# Side-chain replacements in a minibinder for a Glomeromycetes kinase domain

The target was a protein kinase domain-containing protein from Glomeromycetes, and the binder was a 78-residue minibinder. All structures and binding effects described here were predicted by computation, and none was measured.

Target sequence: MQNEIKIYKVLTNIQGKYIPKLVCYGHYEGGMSFIIGTTLVGTTLGDHITEQQKTKAIEALKAIHDHGVLHNDVRKENILINDNGNVHIIDFGMASLEDLKKKRKSFNRELLELSRLLDYYTM

Starting design: MELKPKLRKKPGYFVLDIALTNESKGEGFEGKVYFKEKDEEKVKRKAENIVRALRRQIKKDPDVSFIELRELAGEVLN

Structure prediction before any mutation:
């Protein structure tokens, strides 16, 4: 979706820190198809994560939310950890721009969803 | 260079995920090709054609870049 490119641009200030860097994109078939390319920033969560990794993941989602972006696809496959202990959130294909004040419940619900997901892997 | 393709179905569209890793250089790229086409079999054929073109390019030059991925997708889809 062209939406994911827009989301990466909205999140420019956190590219390379909490989300991948946007590298390239292209549109084809009159807009029926498109490509997005980003840096590969780690591997998905393993069977266990540390409390520090949980904290970093929540920090990353909060940074995304601070830019008015709701991820809409929070799952372990979309959370990447690298050897440096950094956590990045990926896959903004379902993401949306929302008004922080009008959608506060939605943003808070997404943070709770992430927290519950991560608690499952810290045991 | 290793290539790991995966086709996913989403509400209203399809996504071809492409992971490219160069272990000797410690580099990696993740590509996604989005398809608005509703016919799943047509999407599978397009995805297979893109993957096949990528595998041929990797055999010729293991240092494939995202510029080449974009160009190869354009050749297959247009």
């Amino acid at each position: 979706m062209q939406n994911e490119i827009k989301i990466y641009k909205v999140l420019t200030n956190i590219q390379g820190k909490y989300i991948p860097k946007l590298v390239c994109y292209g549109h084809y078939e009159g807009g029926m198809s498109f490509i997005i390319g980003t840096t590969l920033v780690g591997t998905t969560l393993g069977d266990h994560i540390t409390e520090q990794q949980k904290t970093k993941a929540i920090e990353a989602l909060k940074a995304i939310h601070d830019h008015g972006v709701l991820h809409n696809d929070v799952r372990k496959e979309n959370i990447l950890i690298n050897d440096n202990g950094n956590v990045h959130i990926i896959d903004f294909g379902m993401a949306s721009l929302e008004d922080l004040k009008k959608k506060r419940k939605s943003f808070n619900r997404e943070l709770l969803e992430l927290s519950r997901l991560l608690d499952y892997y810290t045991m | 260079m290793e290539l790991k393709p995966k086709l996913r179905k989403k509400p209203g569209y399809f996504v071809l995920d492409i992971a490219l890793t160069n272990e000797s250089k410690g580099e990696g790229f993740e590509g996604k090709v989005y398809f608005k086409e509703k016919d799943e079999e047509k999407v599978k054929r397009k995805a297979e054609n893109i993957v096949r073109a990528l595998r041929r390019q990797i055999k010729k030059d293991p240092d494939v870049s995202f510029i080449e991925l974009r160009e190869l997708a354009g050749e297959v889809l247009n």

The starting design laid its third strand along a target strand, with backbone hydrogen bonds from binder G28, E30, K32, Y34 and K36 to target L40, T38, I36, F34 and M32, respectively. Its second helix packed alongside, setting F66, L69, R70, A73 and L77 against a patch that included target V23, Y25, Y28 and I35. Salt bridges linked binder R8 to target D91, binder K10 to target D73, binder K32 to target E4 and D91, and binder K46 to target E29.

## Round 1: K46M

Replacing K46, in the binder's first helix, with methionine gave a poorer predicted binder. The lysine had formed a salt bridge with target E29, whereas methionine only grazed target E29 and S33. Losing the charge pair was the likely cost, although binder L69 and R70 also lost some packing.

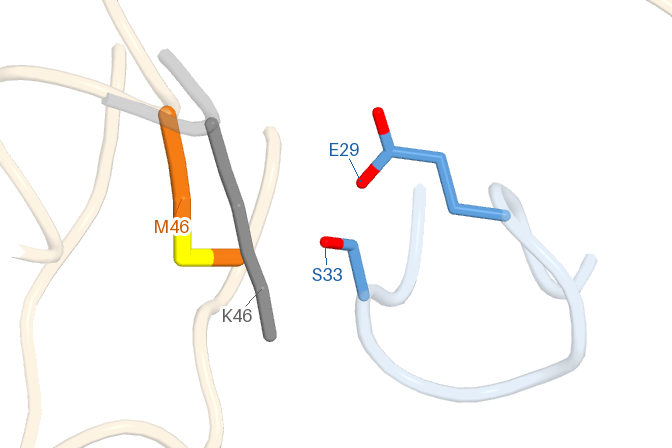
K46M near target E29 and S33, with the old side chain gray, the new one orange and target residues blue. Dashes in these pictures mark polar contacts in a single prediction; the text counts only contacts that most of the models share.

## Round 2: Y34R and L69V

Y34R in the third strand and L69V in the second helix were together predicted to be tolerated, leaving the running best unchanged. Arginine kept the backbone bond to target F34 but lost tyrosine's hydrogen bond to target E4 and its packing on target M1, F34 and I36. The shorter valine hardly reached target I35. Those side-chain contacts appeared dispensable.

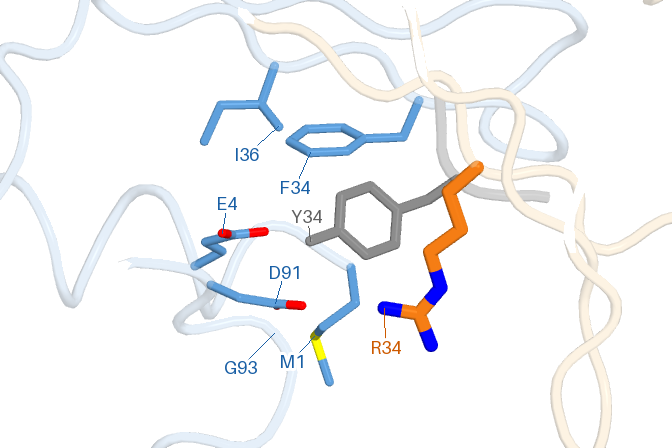
Y34R with target M1, E4, F34 and I36.

## Round 3: L77Q

The calculation disfavored L77Q, at the end of the binder's second helix. Leucine had rested against target Y28 and E29, but the glutamine variant could not be placed reliably on the target. A polar amide was probably a poor substitute for a hydrophobic group beside the tyrosine ring.

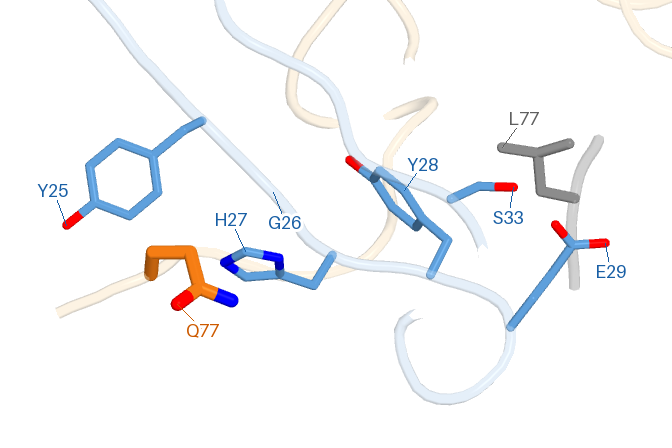
L77Q overlaid on the earlier design's pose, near target Y28 and E29.

## Round 4: G31M and L77R

With G31M in the third strand and L77R in the second helix, the design was expected to be a weaker binder. Glycine had skimmed target I36 and G37, and methionine now packed on target I35. Arginine made no lasting contact in place of leucine's packing on target Y28 and E29. That loss may have outweighed the gain, but this round could not separate them.

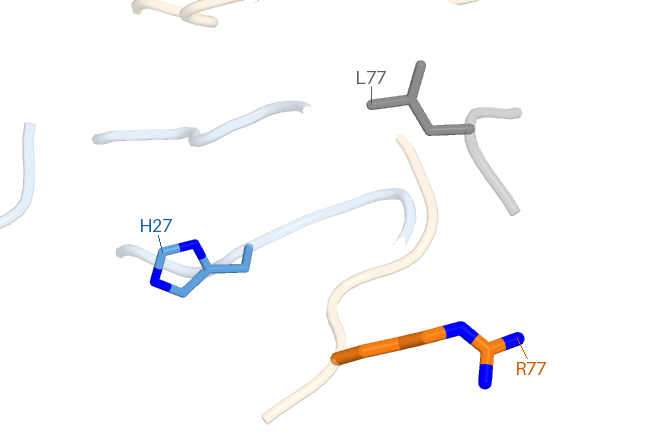
L77R near target H27, with the old binder overlaid on the new pose.

## Round 5: K32E

The third-strand replacement K32E was predicted to be damaging. Backbone bonding and packing with target I36 survived, but the salt bridges to target E4 and D91 disappeared, and the new carboxylate sat close to that of E4. Attraction had plausibly turned into repulsion.

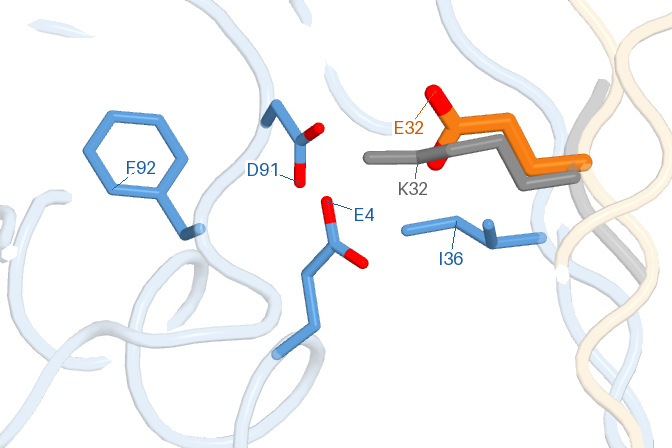
K32E with target E4, I36 and D91.

## Round 6: A73N

A73N, in the second helix, made a poorer predicted binder. Alanine's methyl group had packed against target Y28, and with asparagine no dependable binding arrangement emerged. The spot may have been too tight or too nonpolar for an amide.

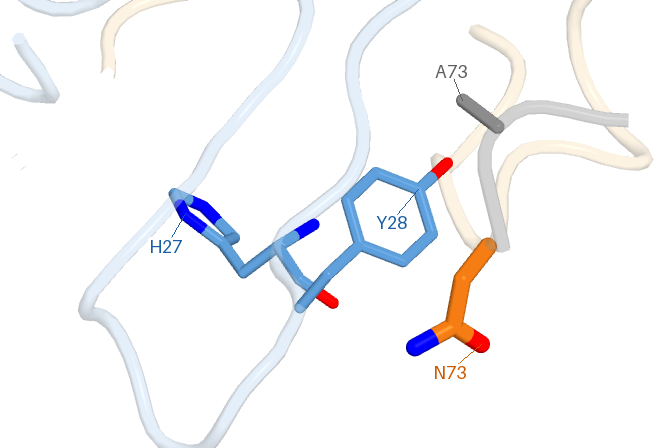
A73N overlaid on the earlier design's pose, beside target H27 and Y28.

## Round 7: Y34H

The calculation was indifferent to Y34H in the third strand, so the running best stood. Histidine retained the hydrogen bond to target E4 and both backbone bonding and packing with target F34, while giving up target M1 and I36. As in round 2, tyrosine's wider reach seemed unnecessary.

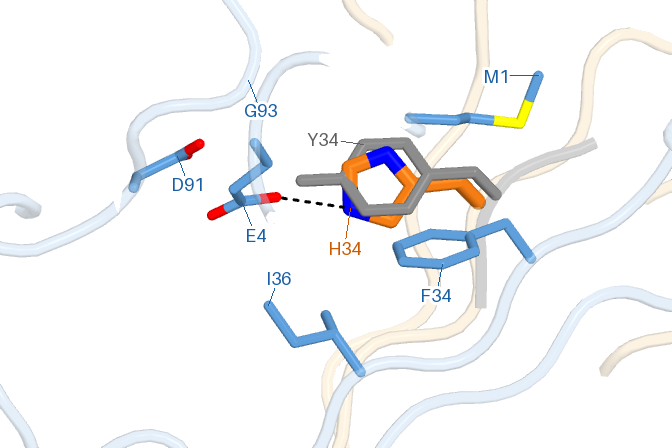
Y34H with target M1, E4, F34 and I36.

## Round 8: L77R

On its own, L77R was disfavored by the calculation. Where leucine had packed on target Y28 and E29, arginine left the binder without a well-defined placement. Even with an acidic target residue nearby, a positive charge apparently could not stand in for hydrophobic packing. This replacement could therefore have accounted for round 4.

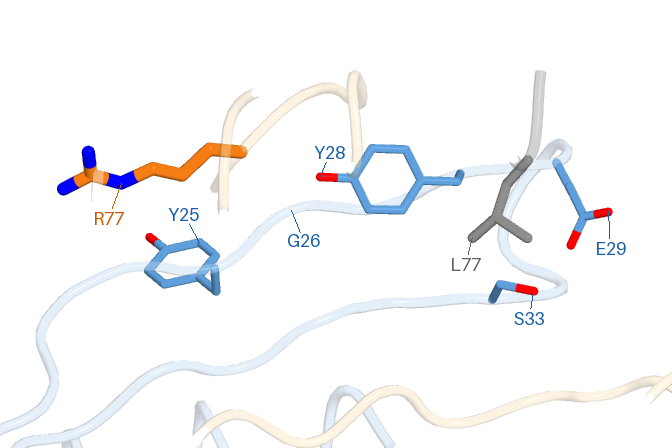
L77R overlaid on the earlier design's pose, near target Y28 and E29.

## Round 9: G28L and E30D

Pairing G28L with E30D, both in the third strand, left predicted binding about the same, and neither was kept. The positions held their backbone bonds to target L40 and T38, respectively, and both new side chains packed on L40. The contacts did not explain why this added packing brought no benefit.

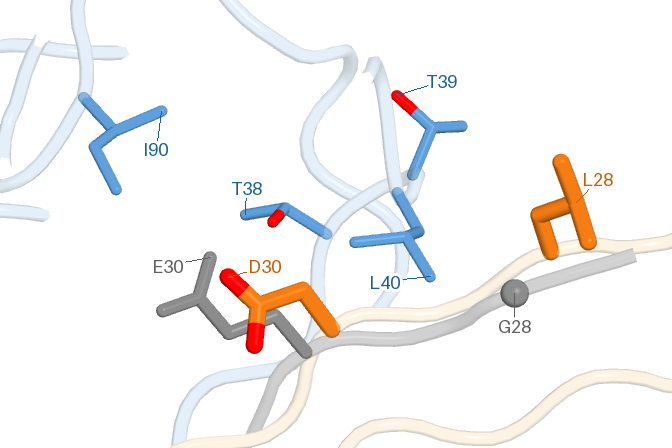
G28L and E30D with target T38, T39 and L40.

## Round 10: K10R and L77V

The combination of K10R in the first strand and L77V in the second helix was expected to be a weaker binder. Arginine lost lysine's salt bridge to target D73 while remaining near the like charge of target R75. Valine lay against target L22, V23 and Y25, with a backbone bond to V23, and binder I50 now packed on target Y28. This suggested a shifted binder, though neither replacement could be singled out.

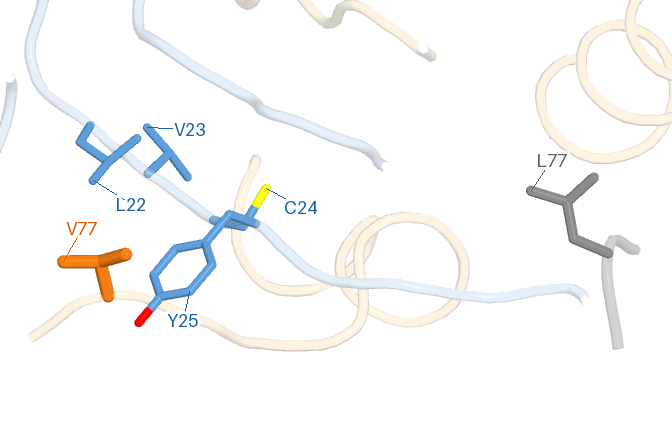
L77V with target L22, V23, C24 and Y25, the old binder overlaid on the new pose.

## Round 11: T21Y

T21Y, in the second strand, was predicted to be tolerated without improving on the running best. Threonine had only brushed target L40, and tyrosine found no consistent partner. The position probably lay too far toward the rim to matter.

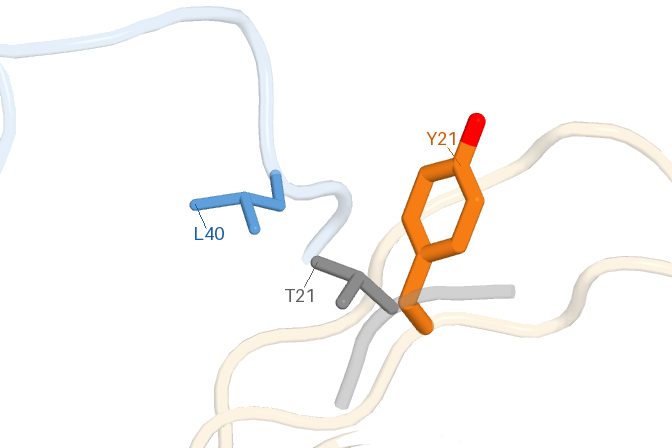
T21Y near target L40.

## Round 12: E30L

The calculation favored E30L in the third strand, and this variant became the running best. Leucine preserved the backbone bond to target T38 and added packing on target L40. Aspartate had also reached L40 in round 9, so the benefit likely came from making that contact with a nonpolar side chain. Binder L69 lost its packing and R70 rearranged, but similar shifts had accompanied neutral and unfavorable rounds and explained little.

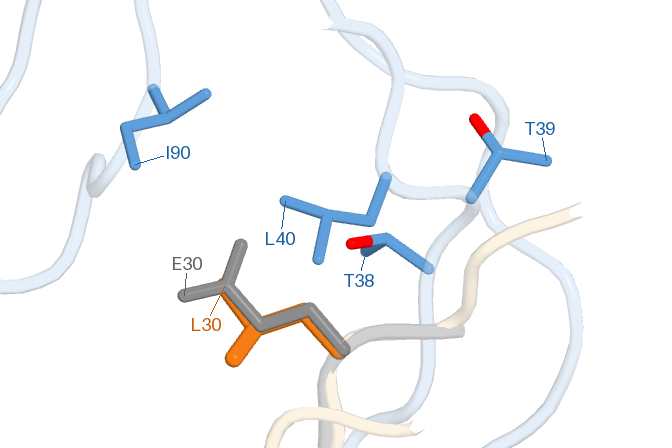
E30L with target T38, T39 and L40.

## Round 13: R70Y

Adding R70Y in the second helix was predicted to be advantageous, and it was carried forward with E30L. Arginine had packed on target C24, Y25 and I35 and hydrogen-bonded to target Y28. Tyrosine did the same, while also packing on Y28 and hydrogen-bonding to the backbone of target Y25 and G26. Binder F29, F66 and I67 gained packing too. A rigid ring with a polar tip seemed to suit this largely hydrophobic patch and its accessible backbone.

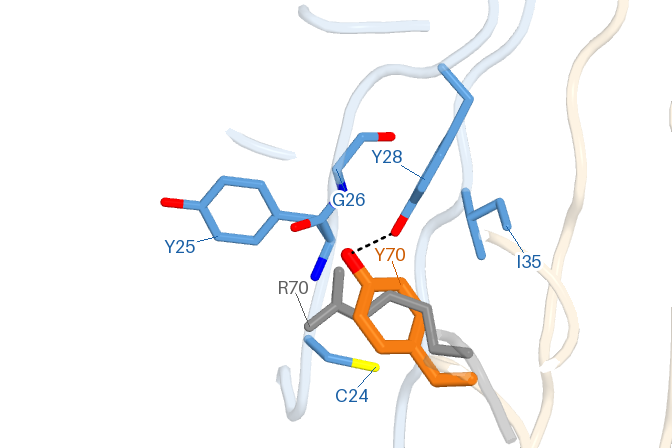
R70Y with target C24, Y25, G26, Y28 and I35.

## Round 14: F29I

F29I, in the third strand, produced a much poorer predicted binder. Phenylalanine had spanned target V23 and T39, whereas isoleucine packed on target T38 instead, and binder Y70 lost its bond to the target G26 backbone. The shorter, branched side chain probably could not fill the space the ring had occupied.

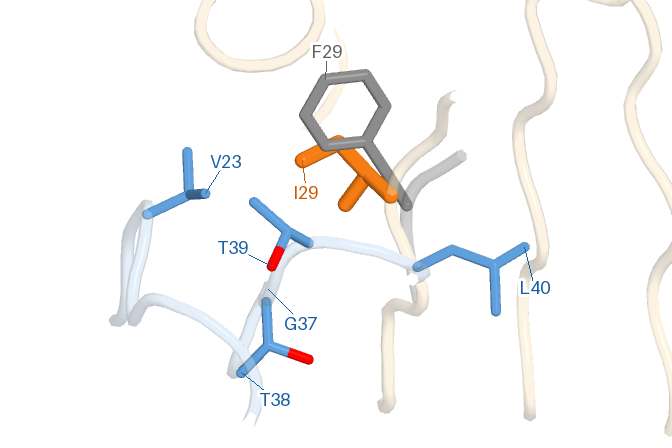
F29I with target V23, T38 and T39.

## Round 15: R8E and Y34P

Together, R8E in the first strand and Y34P in the third were predicted to be severely damaging. In the running best, R8 had only just reached target D91, while Y34 packed on target M1 and F34 and hydrogen-bonded to target E4 and the F34 backbone. The variant had no trustworthy pose. Proline lacks the amide hydrogen used in strand pairing, and glutamate could have been repelled by D91, so either might have contributed.

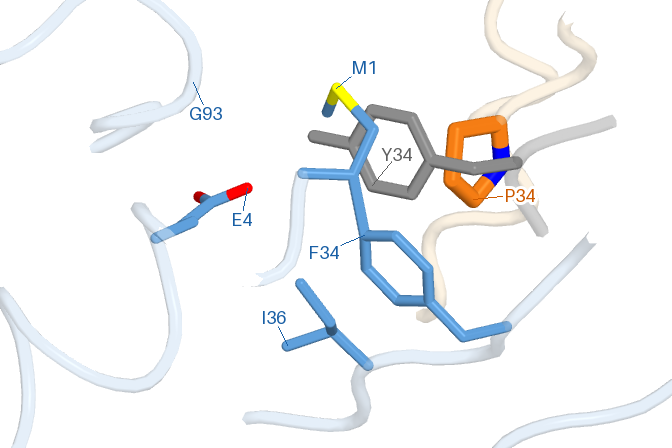
Y34P with target M1, E4, F34 and I36.

## Round 16: K32I

A weaker binder was expected from the third-strand replacement K32I. Isoleucine kept the backbone bond to target I36 but lost the packing there and the salt bridges to target E4 and D91. Taken with round 5, this suggested that lysine's positive charge was useful, and that merely avoiding repulsion was not enough.

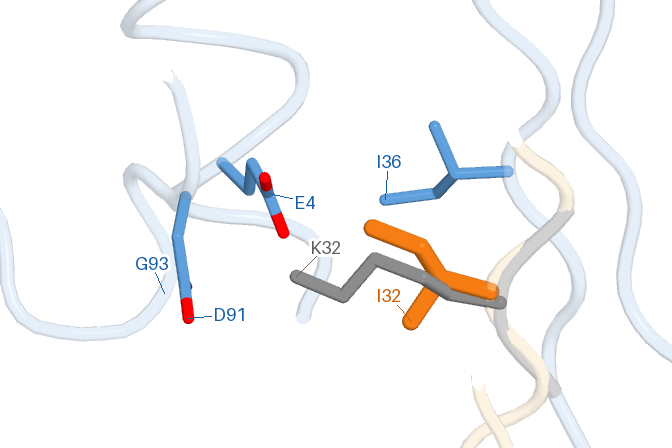
K32I with target E4, I36 and D91.

## Round 17: K46D

The calculation strongly disfavored K46D in the first helix. The salt bridge to target E29 gave way to a close approach of negative charges. Binder K42 paired with E29 instead, evidently without compensating. Alongside round 1, the result pointed to a preference for positive charge at position 46.

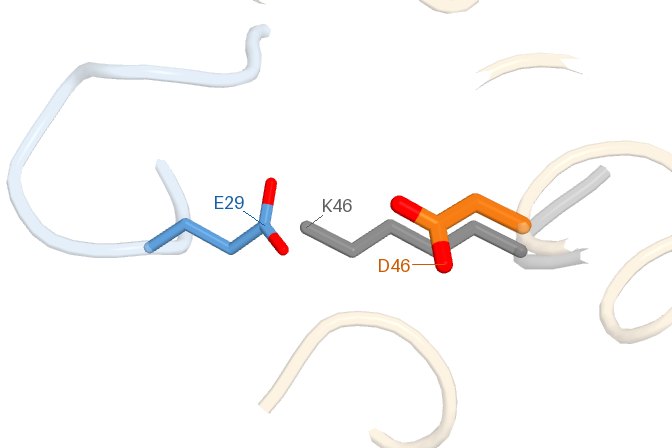
K46D beside target E29.

## Round 18: G31L and Y34I

G31L and Y34I, both in the third strand, gave a better predicted binder and joined the running best. Leucine lightly touched target I36 and G37, as glycine had, and also target I35. Isoleucine kept backbone bonding and packing with target F34 but lost target M1 and E4. Binder K32 and K46 gained packing on their acidic partners, while binder F29 left target V23. The contacts offered no clear explanation. Both new residues favor strands more than glycine does, which may have helped, but neither was tested alone.

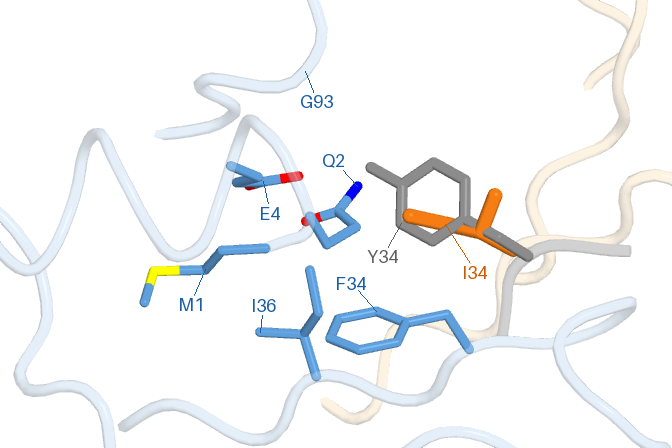
Y34I with target M1, E4, F34 and I36.

## Round 19: F29Y

F29Y, in the third strand, made no appreciable difference to predicted binding and was not kept. Tyrosine packed on target T39 just as phenylalanine had. Set against round 14, this suggested that the aromatic ring mattered and an added hydroxyl did not.

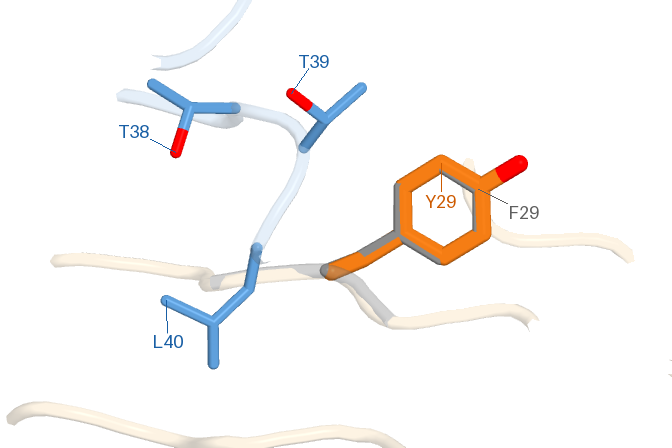
F29Y with target T38, T39 and L40.

## The final design

The best design overall came from round 18 and carried E30L, G31L, Y34I and R70Y. It was expected to be a much stronger binder than the starting design, and its interface was modelled with confidence.

Final design: MELKPKLRKKPGYFVLDIALTNESKGEGFLLKVIFKEKDEEKVKRKAENIVRALRRQIKKDPDVSFIELYELAGEVLN

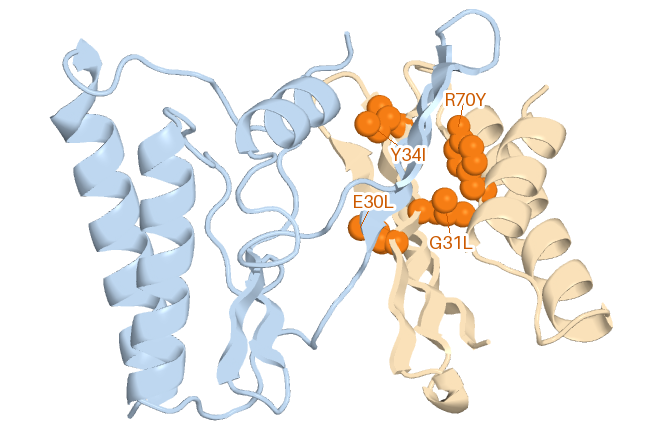
The whole final complex, with the target pale blue, the binder pale orange and side chains that differ from the start as orange spheres.

## What the target wanted from a binder

The predictions favored a binder strand paired with the target backbone from M32 to L40. Along it, they preferred an aromatic ring at binder position 29 against target T39, and leucine at 30 against target L40. Position 34 accepted varied side chains that kept the backbone pairing, and isoleucine there was favored jointly with leucine at 31.

On the second helix, the predictions favored tyrosine at 70 for both packing and hydrogen bonding around target C24 to Y28. They also preferred alanine to asparagine at 73, and leucine at 77 beside target Y28. Lysine was the preferred residue at 32, facing target E4 and D91, and at 46, facing target E29.

The changes to avoid, by these calculations, were removing or reversing those positive charges, losing the ring at 29, and putting polar or charged side chains at 77. Proline in the pairing strand and disruption of the salt bridges from binder R8 and K10 also looked risky, although those changes were tested only in combinations.